Designing a nanobody against a Microgenomates response regulatory domain

The target is a response regulatory domain-containing protein from the Microgenomates group.

Target sequence: MAPENARVFLAEDDKSFRKFARRFIEGASHQVSVEVSTLGDAIVAIPRAKELGVNVAVVDGNLTADDTSGNDGDMLAAALRKEIPDIKIISFSGQPQSYGDVHISKGKFEDVKGLGETITKL

Starting nanobody, numbered sequentially along the chain: QVQLQESGGGLVQAGGSLRLSCAASGSISSDSLNGWYRQAPGKLRELVAAILSPRYIFYADSVKGRFTISRDNAKNTVYLQMNSLKAEDTAVYYCNALVFIGTAILQYWGQGTQVTVSS

A model of the two together, with the target as the first chain:
């Protein structure tokens, strides 16, 4: 169960979504402990995320330009769970994805706006 | 502190077009999240469009393909171009801004502008 003050790993390649995701997360009294924009940087950051006590990840399905397959999100989710087995993962993408415990649609404004509240309810 | 003022509403025949403007006093910089909502008599206020960036824009299904939201940061102004208007688009249209200050999220509303679409 995530605490009311989650320590969040945020992986999102789009600058605008990353900015607003951080702001909605922080607006709900959570902390973005790790923020990355590529799959490579995300994988490298996992040991630090573990050290920082990260317990929630918000993971875009696409961390590589022009890739909409969701494959990057699957890979990162697997790597996160390997190192942080109890981590809760939110898939943050335009299409529903199976790698997360909960999905937030980037195509629905109210879902994006409610990101912080979704984290609180994990 | 932000104040929002809508303009451009009015009476128009079905199939016509209107362009709404929302001028802000104060900052509605790229850090603000802007949107348009509407409320018809006896109905709840509903999202029409929101703009995160020129690349990421949200539209209600009922207006997709007909309405376009845009923002001119230099003029501190948000626009809603409304084409192919229908009677069901009749409503008061409200400009909205979410402004982020530290970790606080502050919401501002305009006073609204009436759009009436006649058959």
């Amino acid at each position: 169960m995530a605490p009311e003050n989650a320590r969040v790993f945020l992986a999102e390649d789009d600058k605008s979504f990353r900015k607003f995701a951080r702001r909605f997360i922080e607006g709900a009294s959570h902390q973005v402990s790790v923020e990355v924009s590529t799959l490579g940087d995300a994988i490298v950051a996992i040991p630090r995320a573990k050290e920082l006590g990260v317990n929630v990840a918000v993971v875009d399905g696409n961390l590589t330009a022009d890739d909409t397959s969701g494959n990057d999100g699957d890979m990162l989710a697997a790597a996160l769970r390997k190192e942080i087995p109890d981590i809760k993962i939110i898939s943050f993408s335009g299409q529903p994805q199976s790698y997360g415990d909960v999905h937030i649609s980037k195509g629905k404004f109210e879902d994006v706006k409610g990101l912080g509240e979704t984290i609180t309810k994990l | 502190q932000v104040q929002l003022q809508e303009s451009g509403g009015g009476l128009v025949q079905a199939g016509g077009s209107l362009r709404l403007s929302c001028a802000a006093s104060g900052s509605i910089s790229s850090d603000s999240l802007n949107g348009w909502y509407r409320q018809a008599p006896g109905k709840l206020r509903e999202l029409v469009a929101a703009i995160l960036s020129p690349r990421y824009i949200f539209y209600a299904d009922s207006v997709k393909g007909r309405f376009t939201i845009s923002r001119d940061n230099a003029k501190n102004t948000v626009y809603l171009q409304m084409n192919s208007l229908k009677a069901e688009d009749t409503a008061v249209y409200y400009c909205n801004a979410l402004v982020f200050i530290g970790t606080a999220i502050l919401q501002y509303w305009g006073q609204g502008t009436q759009v009436t679409v006649s058959s």

Nothing here is measured; every structure and outcome is a prediction.

1. Q: Is the mutant with Tyr56Pro and Phe58Asn worth pursuing for binding?

A: No, it is predicted to bind far worse than the starting design. In the original CDR2, Tyr56 rests against target Asp14 and Phe17, while Phe58 covers target Phe17, Val112 and the stretch from Gly107 to Phe109. The mutant cannot be placed reliably on the target, plausibly because removing both rings leaves this largely nonpolar surface uncovered.

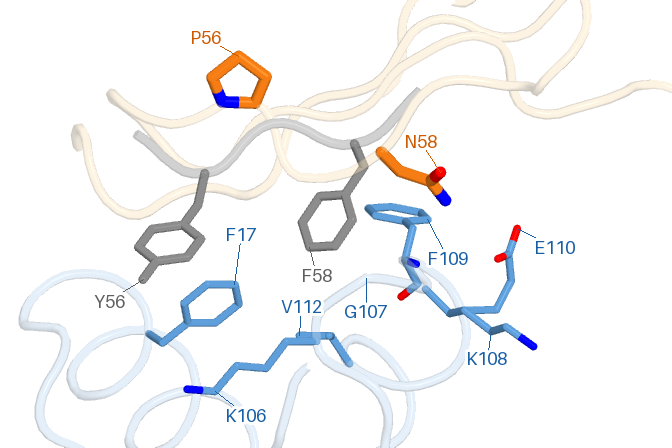
Phe58Asn and Tyr56Pro near target Phe17 and Phe109, with old side chains gray, new ones orange and target residues blue. These views use one predicted model apiece and draw its polar contacts as dashes; the description keeps to bonds found in a majority of the models.

2. Q: Imagine the starting design with only Phe58Met and Phe100Asp. How would its affinity compare?

A: Its predicted affinity is much lower. Phe100 in CDR3 originally lies against target Phe20, Arg23 and Phe24. Aspartate brings a charge to that aromatic patch, while methionine removes the CDR2 ring beside target Phe109. No dependable complex emerges, and either replacement could be responsible.

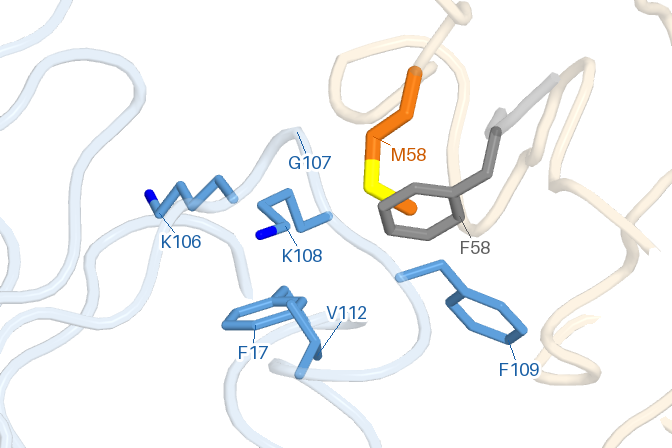
Phe58Met beside target Phe17, Phe109 and Val112.

3. Q: Suppose Asp31Glu and Leu33Glu are present. Does the nanobody become a poorer binder?

A: Yes, a far poorer one is predicted. In CDR1, Asp31 forms salt bridges with target Lys19 and Arg23, and Leu33 sits among target Phe20, Phe24 and Phe109. The mutant's placement is uncertain, but burying a charge among those rings seems costlier than lengthening the acid at position 31.

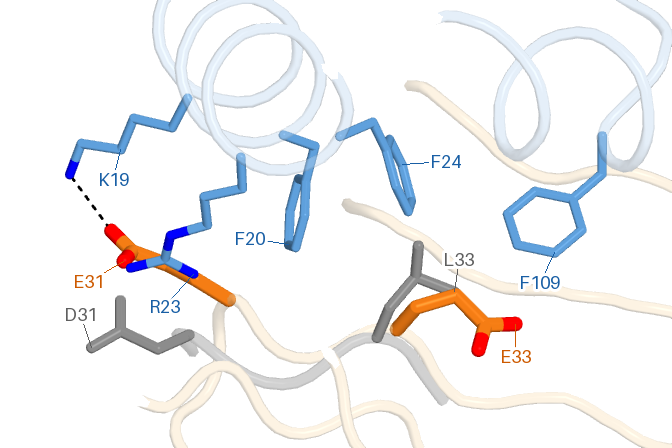
Asp31Glu and Leu33Glu with target Lys19, Phe20, Arg23, Phe24 and Phe109.

4. Q: Is the combination of Ser30Leu, Asp31Ala and Phe100Asp worth pursuing?

A: No, modelled binding is much weaker, with no convincing arrangement of the partners. Alanine cannot keep Asp31's salt bridges to target Lys19 and Arg23, and the Phe100 ring is gone again. Ser30 bonds to target Lys19 through backbone, so the effect of leucine there is harder to judge.

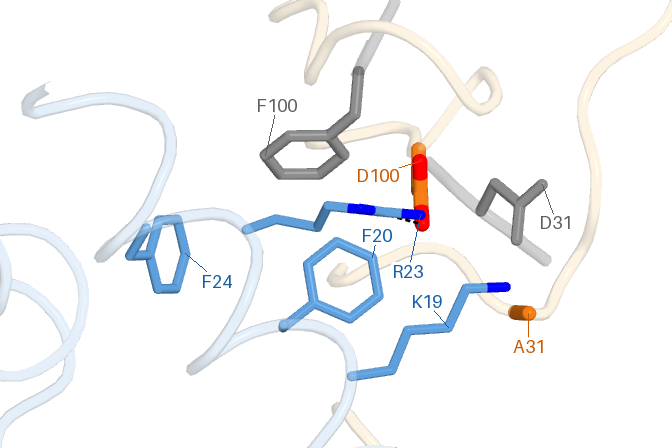
Phe100Asp and Asp31Ala with target Lys19, Phe20, Arg23 and Phe24.

5. Q: Picture a mutant differing from the start only by Phe58Arg and Phe100Leu. How does its affinity compare?

A: Computed affinity is far lower. Arginine puts a positive charge where Phe58 meets target Lys108 and Phe109, and leucine offers target Phe20 and Phe24 less surface than Phe100 does. Both explanations are inferences, since the new contacts cannot be established.

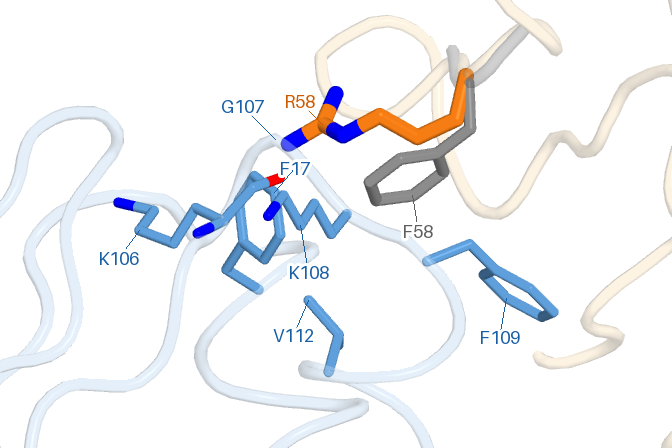
Phe58Arg, overlaid on the earlier pose, near target Phe17, Lys108 and Phe109.

6. Q: Suppose the nanobody carries Ser30Asp, Phe58Met and Phe100Leu. Is it a poorer binder?

A: Yes, it is predicted to be poorer. Met58 keeps target Gly107 and Phe109 but loses Phe17, Lys108 and Val112, while Leu100 trades target Phe24 for Lys19. The backbone hydrogen bond at position 30 moves from target Lys19 to Ser16, and Asp31 loses its salt bridge to target Arg23. New hydrogen bonds from Tyr56 to target Glu12 and Lys106 apparently do not compensate.

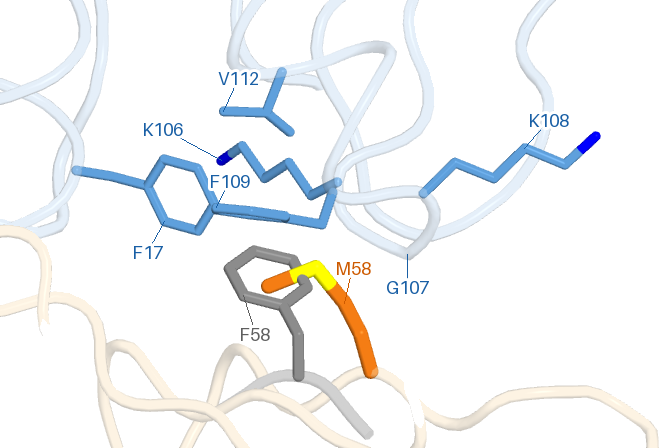
Phe58Met with target Phe17, Gly107, Phe109 and Val112.

7. Q: Are Ser30Asp, Leu52Thr and Thr103Glu together worth pursuing?

A: No, expected binding is far worse, and the complex is poorly defined. Threonine shortens the CDR2 side chain that reaches target Phe17, Phe20 and Phe109. In CDR3, Thr103 touches target Glu26, so a glutamate there may be repelled.

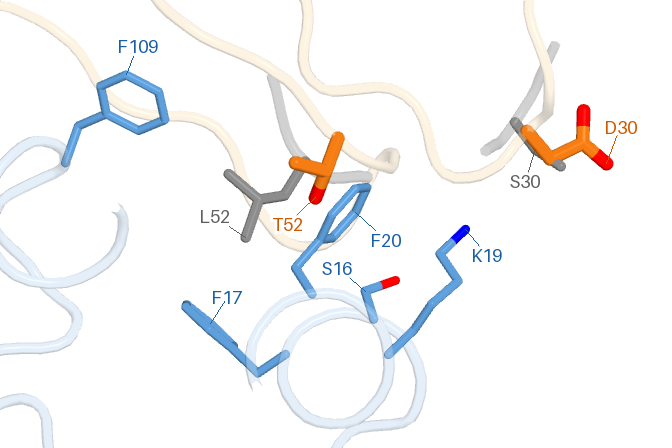
Leu52Thr and Ser30Asp, overlaid on the earlier pose, near target Phe17, Lys19, Phe20 and Phe109.

8. Q: Imagine changing the starting design only by Leu33Ile and Tyr56Phe. How would its affinity compare?

A: Its predicted affinity is higher. Ile33 keeps leucine's contacts with target Phe20, Phe24 and Phe109. Phe56 leaves target Asp14, retains Phe17 and gains Ser16 and Phe20, suggesting that the ring settles onto the helix more easily without its hydroxyl. Binder Gln107 gains a hydrogen bond to target Lys113, although Leu52 and Phe58 lose target Phe17. Neither replacement can be credited alone, and both carry forward in the best design so far.

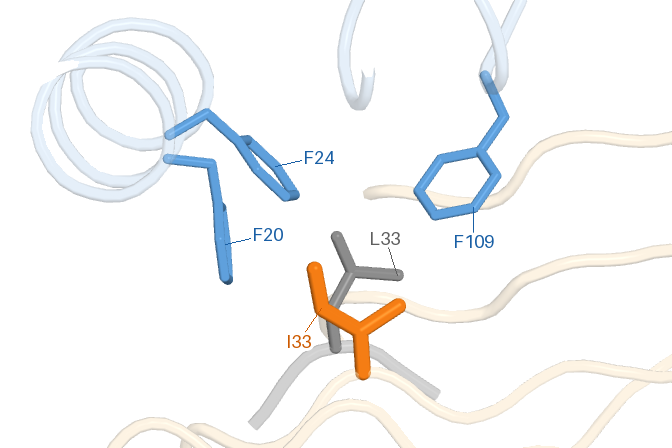
Leu33Ile among target Phe20, Phe24 and Phe109.

9. Q: Suppose Phe100Met and Thr103Gly are added to that design. Does it become a poorer binder?

A: Yes, much poorer in the prediction, with no settled binding position. Methionine replaces a rigid ring against target Phe20 and Arg23 with a flexible chain. Glycine removes the side chain touching target Glu26 and may also loosen CDR3.

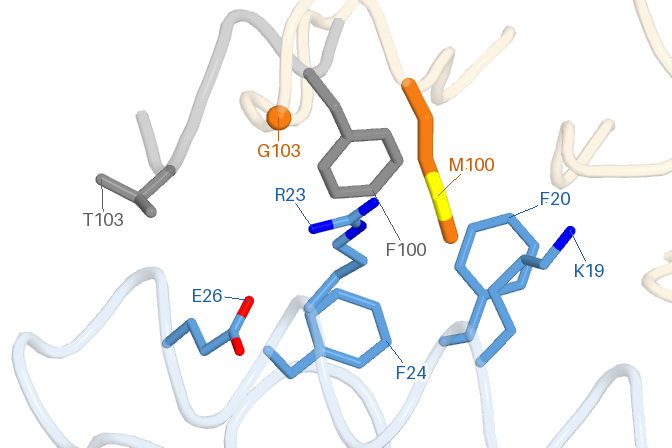
Phe100Met and Thr103Gly with target Phe20, Arg23 and Glu26.

10. Q: Is a mutant combining Ser53Asp, Phe100Met and Thr103Gly worth pursuing?

A: No, it is predicted to bind far worse than the best design so far. Ser53 in CDR2 only grazes target Ser16. An acid there does not rescue the two CDR3 replacements, and the nanobody still lacks a reliable fit.

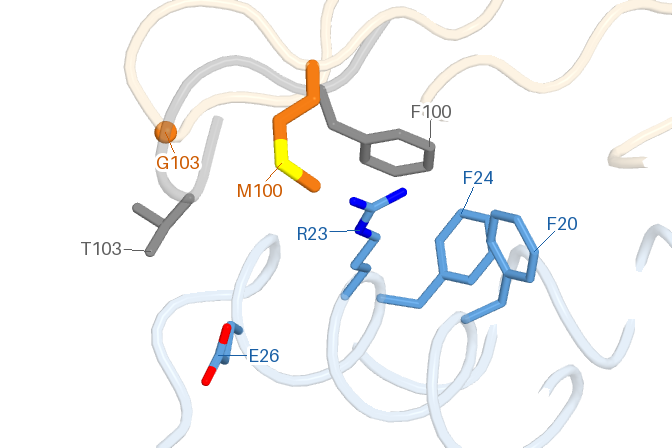
Phe100Met and Thr103Gly, overlaid on the earlier pose, near target Phe20, Arg23 and Glu26.

11. Q: Imagine the best design so far with just Ser53Ala and Leu98Trp. How would its affinity compare?

A: Modelled affinity is much lower. Ser53 has little contact to lose, whereas Leu98 in CDR3 fits against target Phe24 and Lys113. Tryptophan may be too bulky for that space, though there is no trustworthy complex to confirm it.

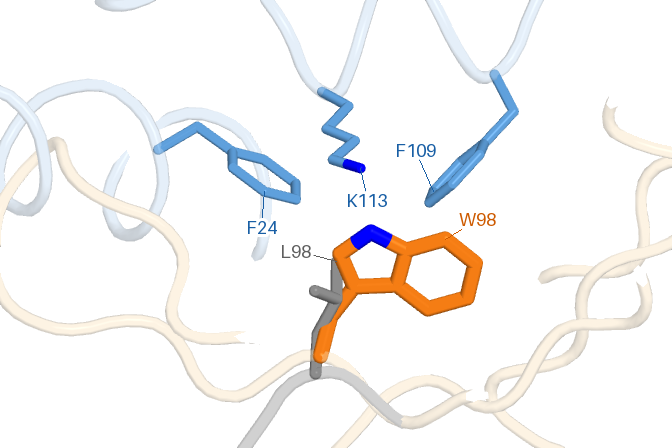
Leu98Trp, overlaid on the earlier pose, beside target Phe24, Phe109 and Lys113.

12. Q: Suppose Pro54Asp, Phe100Met and Leu106Val are present. Does binding suffer?

A: Yes, predicted binding falls sharply. Positions 54 in CDR2 and 106 in CDR3 make no consistent target contact before or after. Met100 keeps target Phe20 and Arg23 and adds Lys19. Elsewhere, Asp31 loses its salt bridge to target Arg23, Ile33 loses target Phe24, and Leu52 slips from target Phe109 to Ser16 and Phe17. This rearrangement seems to outweigh a new salt bridge between binder Arg55 and target Asp13.

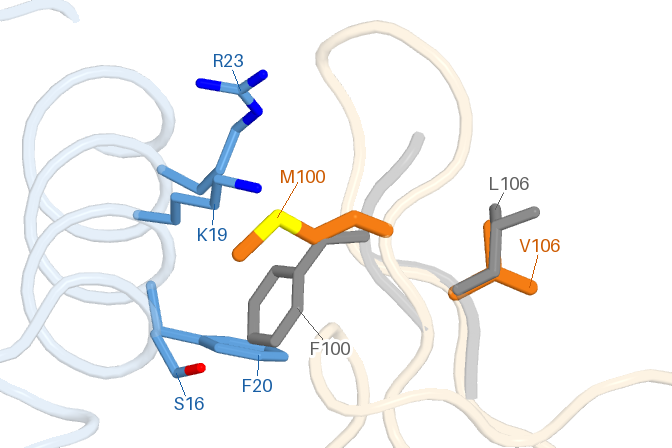
Phe100Met and Leu106Val, with the old binder overlaid on the new pose, and target Lys19, Phe20 and Arg23.

13. Q: Is the mutant with Asn34Met, Leu52Asp and Pro54Asp worth pursuing?

A: Yes, it is predicted to bind better. Asp52 gives up leucine's contact with target Phe109 but stays against Phe20, and both new CDR2 aspartates form salt bridges with target Lys19. Binder Phe58 shifts from target Gly107 and Lys108 to Phe17 and Phe20, framework Tyr37 meets target Glu110, and Phe100 loses target Phe20. Charge pairing is a plausible reason for the gain, although Met34 in CDR1, which like asparagine makes no lasting target contact, could help indirectly. All three replacements join the best design so far.

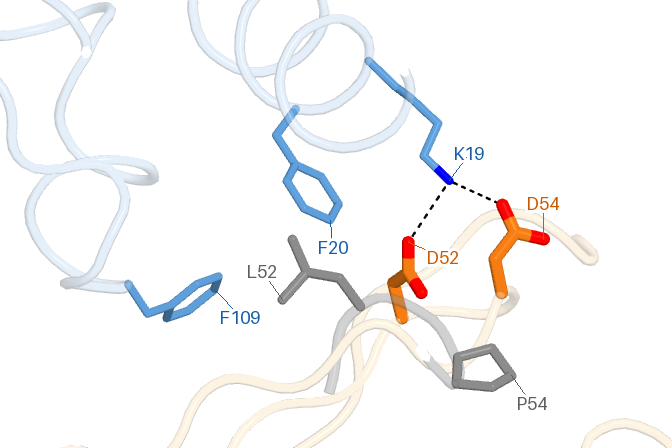
Leu52Asp and Pro54Asp with target Lys19, Phe20 and Phe109.

14. Q: Picture this updated design with Ser53Asp, Phe100Met and Thr103Gly. How does its affinity compare?

A: Computed affinity is far lower, and the binding position is uncertain. Ser53 now has no regular target partner, while Phe100 lies against target Arg23 and Phe24, and Thr103 against target Glu26. Disturbing these CDR3 contacts appears costly even with the new salt bridges available.

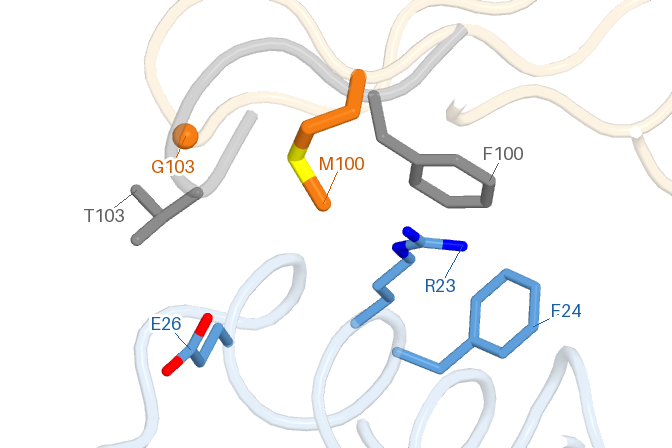
Phe100Met and Thr103Gly, overlaid on the earlier pose, near target Arg23, Phe24 and Glu26.

15. Q: Suppose Asp31Ser, Asp52Arg and Phe56Met are introduced. Is the result a poorer binder?

A: Yes, a far poorer one is expected, and no credible complex forms. Serine removes the charge paired with target Arg23, and arginine probably turns attraction to target Lys19 into repulsion. Methionine also takes away the ring lying across target Ser16, Phe17 and Phe20.

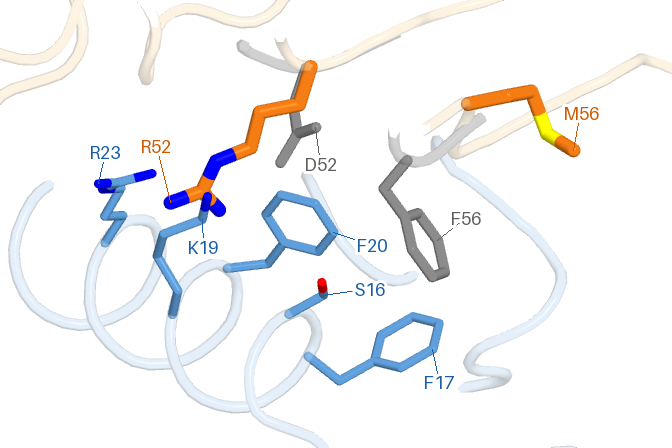
Phe56Met and Asp52Arg, overlaid on the earlier pose, near target Phe17, Lys19 and Phe20.

16. Q: Are Ile33Val, Ala50Asp and Ile105Leu worth pursuing together?

A: No, predicted binding is much worse. Ala50 in CDR2 touches target Phe109, where aspartate would probably bury a charge. Valine shortens Ile33's reach into the target's aromatic patch, and leucine reshapes the CDR3 contact with target Phe24 and Gly27. The mutant's contacts are unresolved, and the three effects cannot be separated.

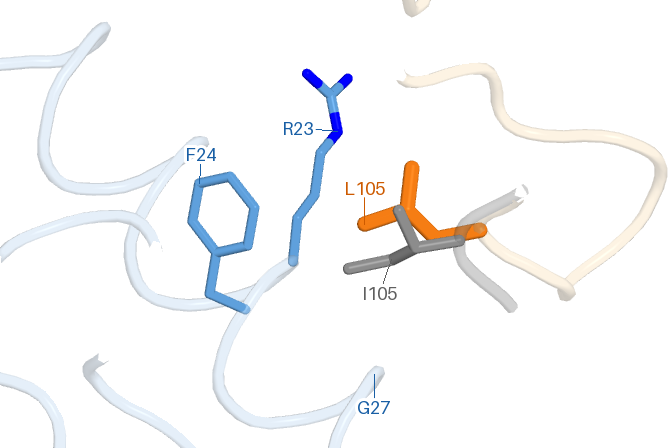
Ile105Leu, overlaid on the earlier pose, beside target Arg23, Phe24 and Gly27.

17. Q: Imagine the best design so far altered only by Leu98Val and Phe100Asp. How would its affinity compare?

A: Expected affinity is far lower, with no clear placement on the target. Leu98 reaches target Phe24, Phe109 and Lys113, and Phe100 also covers Phe24. A shorter side chain and an acid probably leave that ring poorly covered, even with target Arg23 nearby to attract the aspartate.

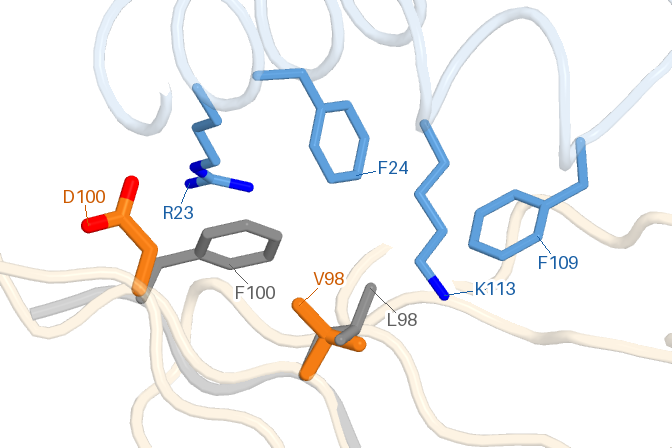
Leu98Val and Phe100Asp, overlaid on the earlier pose, near target Arg23, Phe24, Phe109 and Lys113.

18. Q: Suppose Asp31His, Asp54Glu and Phe58Leu are present. Does the nanobody become a poorer binder?

A: Yes, it is modelled as far poorer. His31 makes a hydrogen bond to target Arg23 in place of a salt bridge, while Glu54 stays paired with target Lys19. Leu58 keeps the ring's partners and adds target Ser16, but Ile33 and Ala50 lose target Phe109, and Tyr37 no longer rests against target Glu110. These losses may outweigh gains such as a salt bridge from Asp52 to target Arg23.

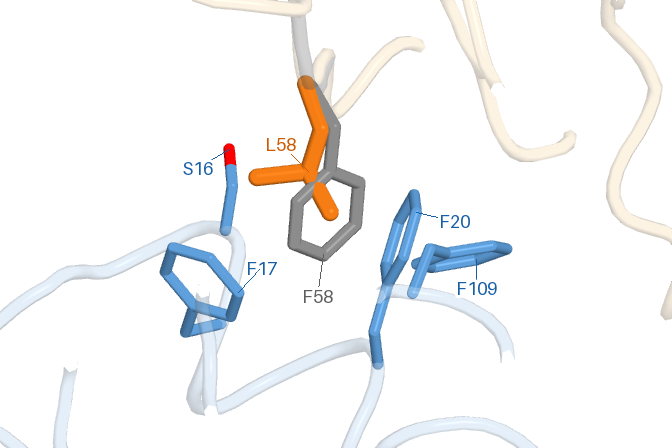
Phe58Leu, with the old binder overlaid on the new pose, near target Ser16, Phe17, Phe20 and Phe109.

The best design overall is mutant 13, which carries Leu33Ile, Asn34Met, Leu52Asp, Pro54Asp and Tyr56Phe. It is predicted to bind far better than the start, with moderate confidence in its modelled interface.

Final sequence: QVQLQESGGGLVQAGGSLRLSCAASGSISSDSIMGWYRQAPGKLRELVAAIDSDRFIFYADSVKGRFTISRDNAKNTVYLQMNSLKAEDTAVYYCNALVFIGTAILQYWGQGTQVTVSS

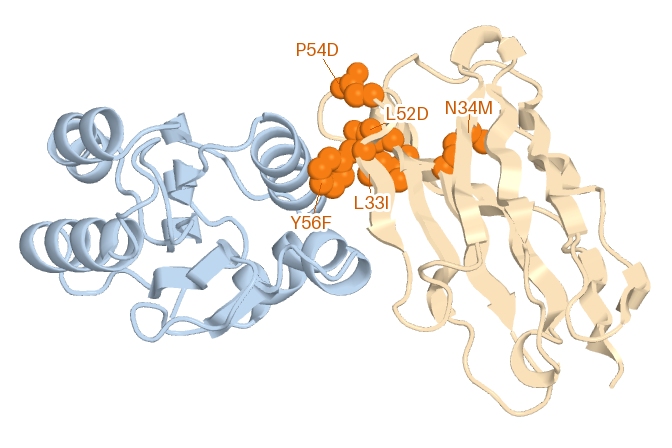
The final complex, with the target pale blue, the binder pale orange and side chains that differ from the start as orange spheres.

The predictions favor a binder that covers target Phe17, Phe20, Phe24 and Phe109 with nonpolar side chains: aromatic rings at binder positions 56, 58 and 100, and aliphatic Ile33, Leu47, Ala50, Leu98 and Ile105. Beside that patch they favor aspartates, at 31 for target Arg23 and at 52 and 54 for target Lys19. Binder Tyr37 and Gln107 add hydrogen bonds to target Glu110 and Lys113, respectively.

They disfavor losing the rings, placing charges at binder positions 33, 50, 58 or 100, resizing Leu98, replacing Thr103 with glycine or glutamate, and removing or reversing the paired acids. Every mutant combines replacements, so these preferences at single positions remain inferences.